# Mutating a minibinder against enoyl-CoA hydratase

The target was enoyl-CoA hydratase from Bacillales.

Target sequence: MNLTKILYDKSDGIAKITLNDPERRNPLSAALAEELICAISDADRDESVRVMILTGAGSAFSAGGDLAAFSQGGQKSAPDHHREGKATTELFRLGASVRKPIIAAVNGHALGGGCGLAAMAHITLASEEAKFGTTEIKVGLVPMVILPWIRRAVGHKKTLEMMLTGDLCSAQEAQAIGLVQRVIPADRLQEEAMDLARKIAGYSPLAIQLGLDAFYNTEEMDLLKGLDYLNTLRVVSFLSEDLQEGARAFIEKRAPRFIGR

Starting binder: SKRTEEARELVSTLEDAIAFLLEVHEGFKGTSNDVHSRNVAMTMLRIIIGRMEKEMRENPGNEAVQRMARALKEHSERALRALEAE

All structures and binding outcomes here were computed, not measured.

## Step 1: T43S and M44A

T43S and M44A, in the binder's second helix, left predicted binding about where it was. Thr43 had rested against target Leu206, whereas serine touched Leu210 and hydrogen-bonded to Arg99. Met44 had covered target Leu210, Leu233 and Val236, while alanine only grazed Val236. Binder Leu21 picked up Leu233, perhaps compensating. The starting sequence remained the working design.

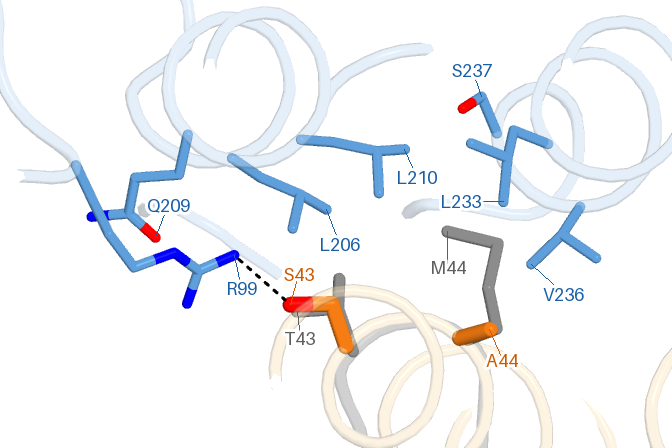
T43S and M44A near target Arg99, Leu210 and Val236, with old side chains gray, new ones orange and target residues blue. Throughout, dashed lines are the polar contacts of just the one model drawn; the description keeps to bonds found in a majority of the models.

## Step 2: N39R and A64E

Bearing N39R and A64E, the binder was predicted to bind more strongly. On helix 2, Asn39 had simply leaned on target Arg99. Arginine added a salt bridge to target Asp213, a hydrogen bond to the Ser97 backbone and contact with Gln209, which also gained a hydrogen bond from binder Thr43.

These gains apparently outweighed the nearby positive charge of Arg99. Position 64, on helix 3, had no lasting target contact either way, so N39R was the likelier cause, though it was not tested alone. Both mutations entered the working design.

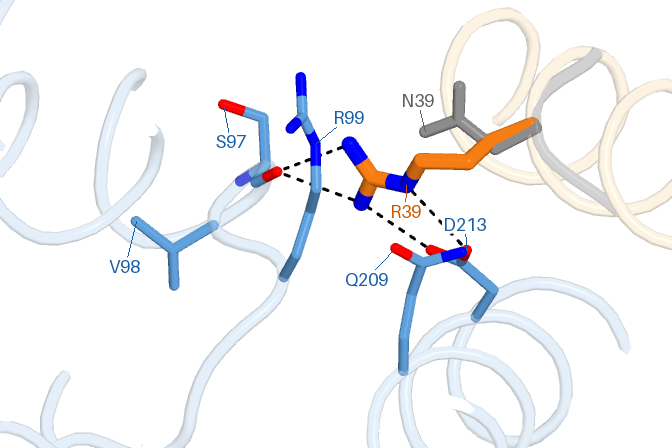
N39R beside target Ser97, Arg99, Gln209 and Asp213.

## Step 3: H36R

Carrying H36R, the binder improved on the working design in predicted binding. His36, on helix 2, had hydrogen-bonded to target Asp213 and the Ala96 backbone. Arginine formed a salt bridge with Asp213 and bonded to the backbone of Gly95, Ala96 and Val98, while staying against Tyr216. Its long, charged side chain probably suited a site offering both an acid and backbone carbonyls at the end of a helix. H36R was kept.

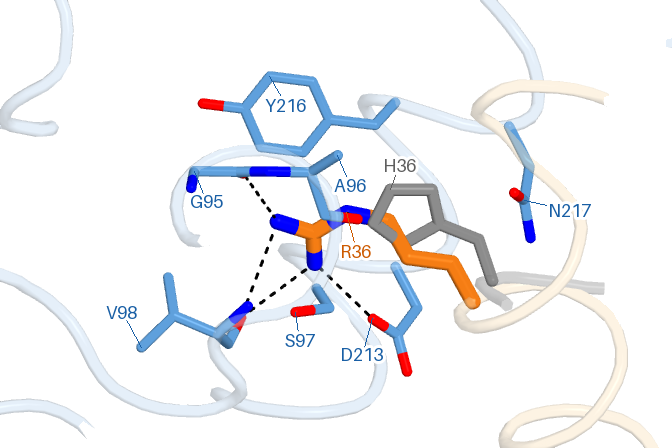
H36R among target Gly95, Ala96, Val98, Asp213 and Tyr216.

## Step 4: A17M, L21Q and M44F

In silico, the affinity of the A17M, L21Q and M44F variant declined relative to the working design. On helix 1, Met17 reached target Thr232 and Val235, where alanine had made little contact, and Gln21 traded leucine's packing on Thr232 for a hydrogen bond. Phe44 gained target Thr232 but lost Leu210. Burying a polar amide or fitting a rigid ring may have been costly, but the effects could not be separated. None was kept.

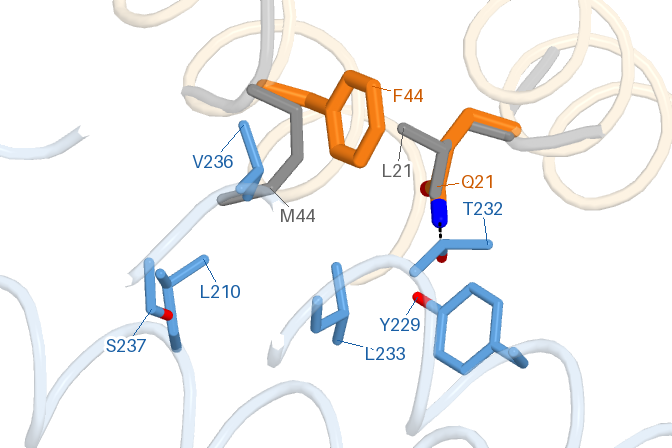
M44F and L21Q facing target Leu210, Tyr229, Thr232 and Val236.

## Step 5: R36K and R39T

The helix 2 pair R36K and R39T greatly weakened predicted binding. Lys36 retained the salt bridge to target Asp213 and the bond to Val98, but not the bonds to Gly95 and Ala96. Thr39 touched only target Arg99, giving up Asp213, Ser97 and Gln209. A positive charge at 36 was apparently not enough to replace this network, and both arginines stayed.

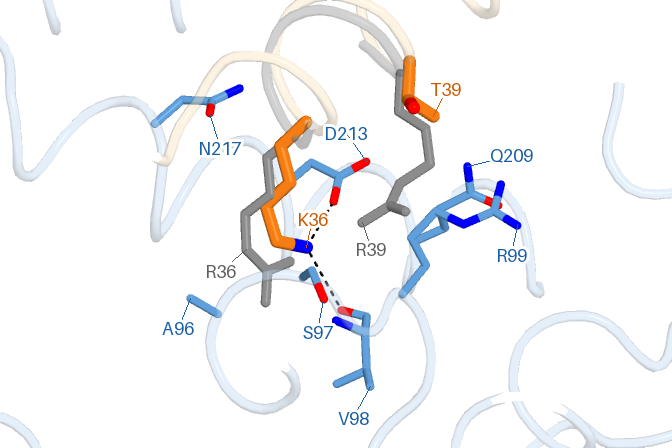
R36K and R39T near target Ala96, Ser97, Val98 and Asp213.

## Step 6: L21W, V24D and I47L

With L21W, V24D and I47L, the binder was expected to bind far less strongly. Trp21 added contacts with target Leu233 and Val236, and Leu47 exchanged target Leu239 for Leu206. Asp24 stayed against target Tyr229 but lost valine's contact with Met221, while binder Phe20 and Phe28 also lost contacts. A carboxylate on a hydrophobic patch, or a bulky tryptophan shifting helix 1, could have been responsible. The set was dropped.

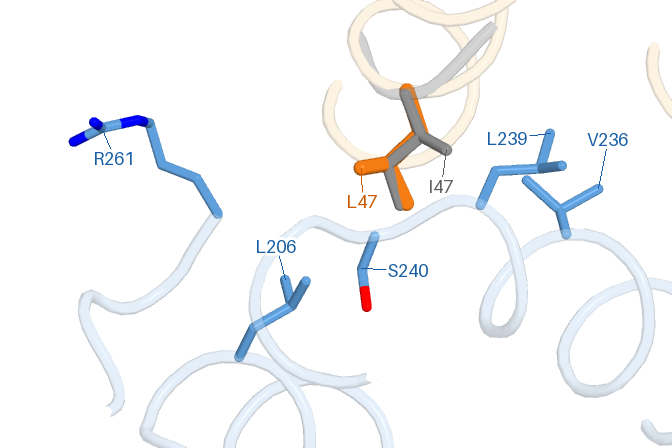
I47L beside target Leu206, Val236, Leu239 and Ser240.

## Step 7: L14W, F20I and N33F

Carrying L14W, F20I and N33F, the binder was severely impaired in modelled binding. On helix 1, Leu14 had touched target Leu239, and Phe20 had lain across Lys225, Asp228, Tyr229 and Thr232. Binder Asn33 had only brushed the surface around target Asn217. The variant could not be placed reliably on the target, so there were no new contacts to explain the loss. It was discarded.

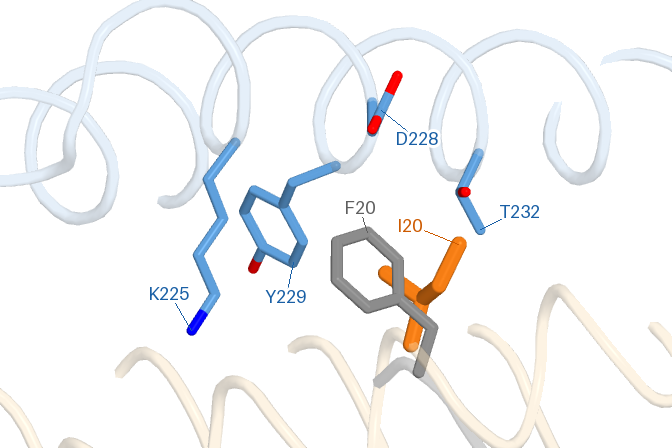
F20I with target Lys225, Asp228, Tyr229 and Thr232.

## Step 8: V24I

The V24I variant's computed affinity was on par with the working design. Isoleucine kept valine's contacts with target Met221 and Tyr229 and added Lys225, which binder Phe20 lost in turn. The extra carbon seemed merely to redistribute the packing, and Val24 stayed.

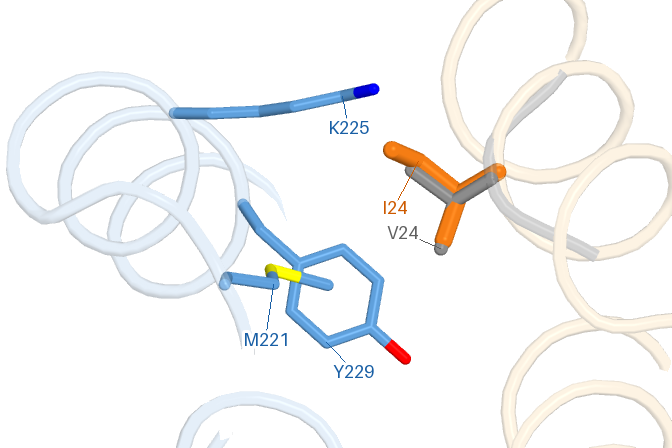
V24I against target Met221, Lys225 and Tyr229.

## Step 9: V40I, M44A and I47L

V40I, M44A and I47L, along one face of helix 2, strengthened predicted binding. Ile40 added target Tyr229 to valine's contacts with Asp213 and Leu233. Ala44 held only target Val236, and binder Leu21 again picked up Leu233. Leu47 added target Leu206 while retaining Val236, Leu239 and Ser240.

The neighbours may have fitted better around a smaller residue at 44, though no mutation could be credited alone. All three joined the working design, including I47L, which had been dropped with different partners in step 6.

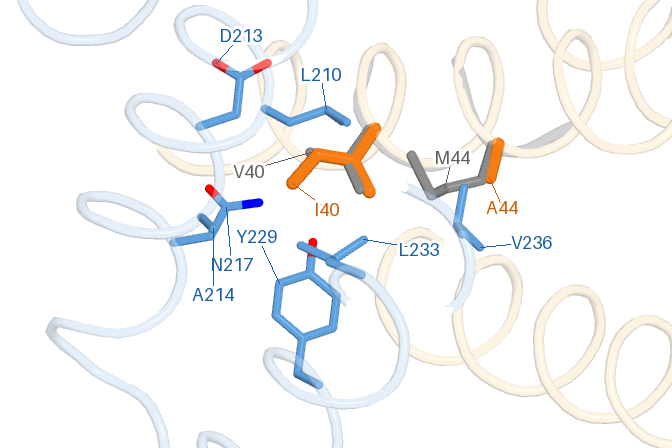
V40I and M44A near target Asp213, Tyr229, Leu233 and Val236.

## Step 10: R36E, A44P and L47A

Bearing R36E, A44P and L47A, the binder was predicted to bind much more weakly. No dependable bound arrangement emerged, but each mutation had a plausible cost. Glutamate put a negative charge where arginine had paired with target Asp213, proline could disrupt helix 2, and alanine removed most of the side chain that had reached target Leu206 and Leu239. The working design was retained.

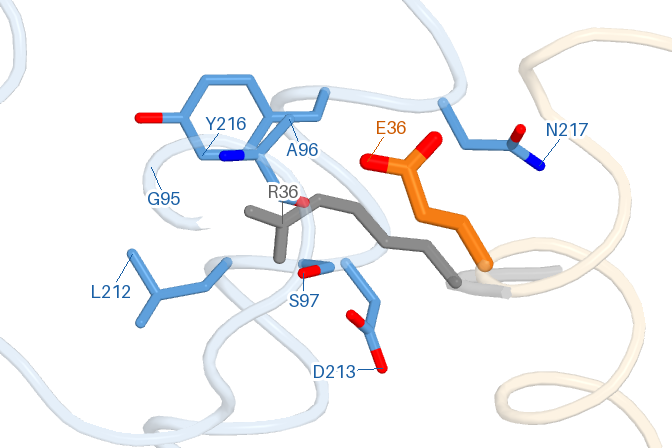
R36E near target Gly95, Ala96, Asp213 and Tyr216.

## Step 11: F20V, R36E and L47F

With F20V, R36E and L47F, the binder fell far below the working design in predicted binding. Its position on the target was again uncertain. Repulsion between Glu36 and target Asp213 was a suspect shared with step 10, but losing the ring at 20 or crowding position 47 could also have mattered. Nothing was carried forward.

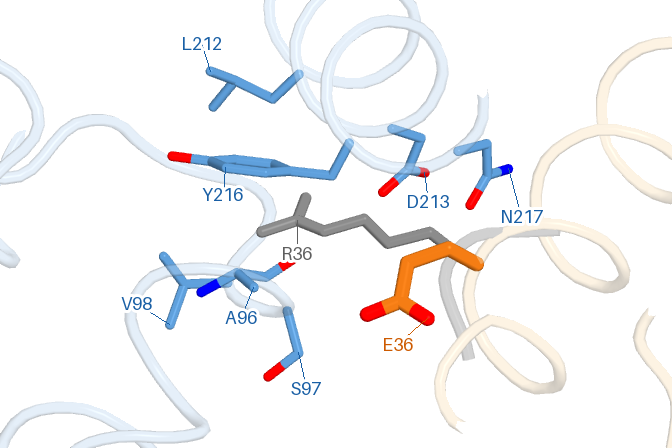
R36E beside target Ala96, Ser97, Val98 and Asp213.

## Step 12: L21Y, V24F and F28S

In silico, affinity dropped sharply for the helix 1 variant L21Y, V24F and F28S. Tyr21 added hydrogen bonds to the backbone of target Tyr229 and Leu233, and Phe24 reached target Asn217 and Met221. Binder Phe28 had covered that latter pair, whereas serine made no stable contact. The new rings may have fitted poorly or failed to replace Phe28, and the set was rejected.

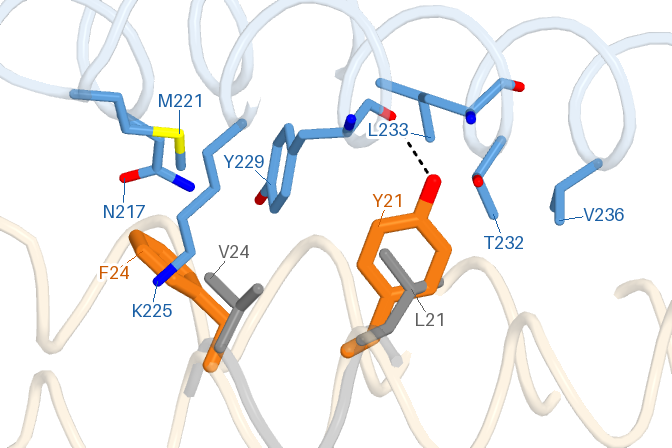
L21Y and V24F facing target Asn217, Met221, Tyr229 and Leu233.

## Step 13: R39Y

R39Y in the binder greatly weakened predicted binding. Tyrosine rested on target Arg99 but lost the Asp213 salt bridge and the Ser97 backbone bond, and binder Thr43 no longer bonded to Gln209. As a lone mutation, this was the clearest evidence for Arg39, suggesting that bulk could not replace its charge and hydrogen bonding. Arginine stayed.

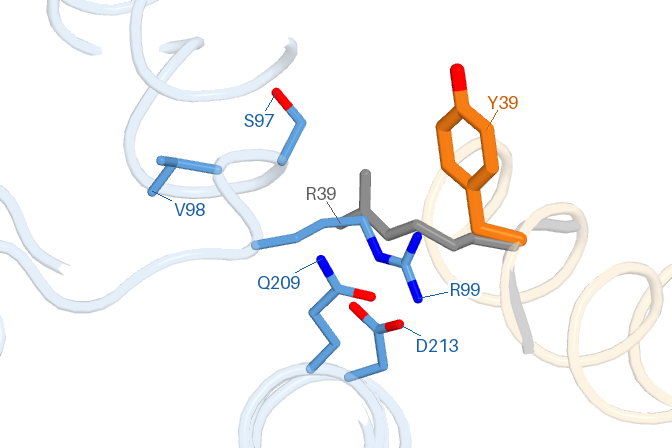
R39Y among target Ser97, Arg99, Gln209 and Asp213.

## Step 14: T4Q, R39N and I40V

Bearing T4Q, R39N and I40V, the binder was expected to bind less strongly. Position 4 had no persistent target contact before or after. Asn39 kept only target Arg99, Val40 lost target Tyr229, and binder Thr43 switched its hydrogen bond from Gln209 to Arg99. The two reversions probably undid earlier gains, and the variant was set aside.

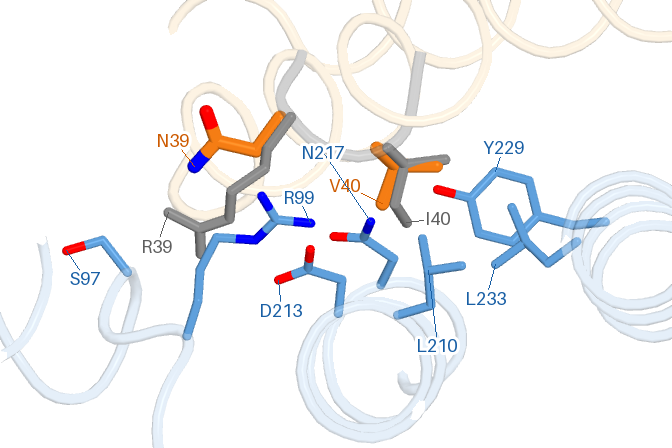
I40V and R39N near target Ser97, Arg99, Asp213 and Tyr229.

## Step 15: R51Q

Carrying R51Q, the binder was essentially unchanged in modelled binding. Both side chains lay against target Leu239, so this helix 2 arginine seemed to contribute packing, with little role for its charge. The working design kept Arg51.

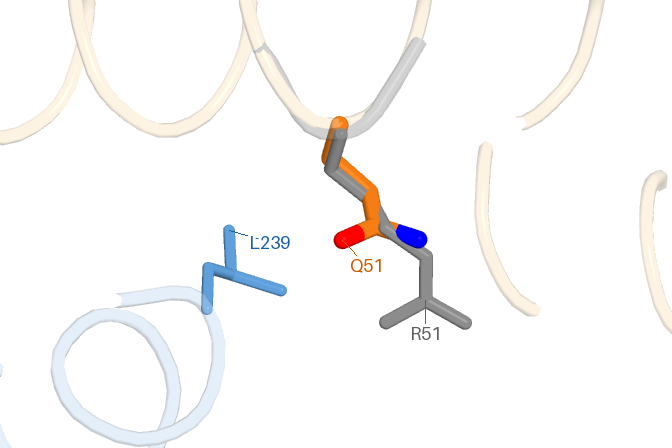
R51Q beside target Leu239.

## Step 16: R39N and T43S

The computed affinity of the R39N and T43S variant declined steeply. Asn39 again lost arginine's links to target Ser97, Gln209 and Asp213. Ser43 bonded to target Arg99, giving up threonine's bond to Gln209 and contact with Leu210. T43S had been tolerated in step 1, so losing Arg39 was probably the main cost, although serine may have added to it here. Neither was kept.

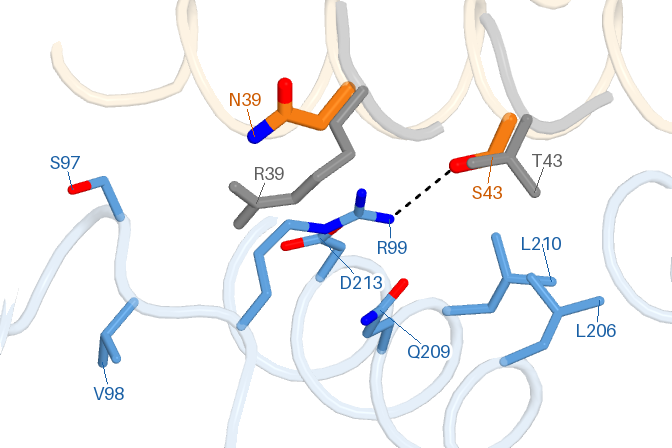
R39N and T43S with target Arg99, Gln209, Leu210 and Asp213.

## The final design: H36R, N39R, V40I, M44A, I47L and A64E

The best design was the one from step 9. It was predicted to bind far better than the starting binder, with a confidently modelled interface.

Final binder: SKRTEEARELVSTLEDAIAFLLEVHEGFKGTSNDVRSRRIAMTALRLIIGRMEKEMRENPGNEEVQRMARALKEHSERALRALEAE

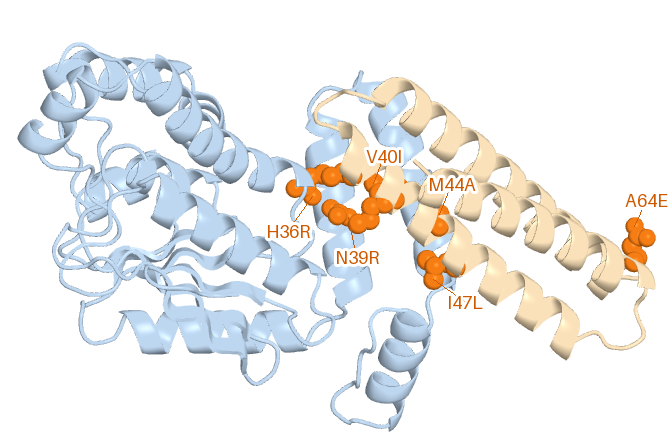
The whole final complex, with the target pale blue, the binder pale orange and the mutated side chains as orange spheres.

## What this target wanted from a binder

The predictions favored arginine at binder positions 36 and 39, each pairing with target Asp213 and bonding to the backbone between Gly95 and Val98. Beside them, binder Thr43 supplied a hydrogen bond to target Gln209.

Along helix 2, they favored the combination of Ile40, a small Ala44 and Leu47 against the hydrophobic surface formed by target Leu206, Leu233, Val236 and Leu239. On helix 1, the best design retained aromatic Phe20 and Phe28 and aliphatic Leu21 and Val24, around target Met221 and Tyr229. Isoleucine at 24 and glutamine at 51 were tolerated.

The predictions argued most directly against replacing Arg39. With less certainty, because these mutations came in groups, they also disfavored acids at 24 or 36, proline within helix 2, large or polar residues at 21, and removing the rings at 20 and 28.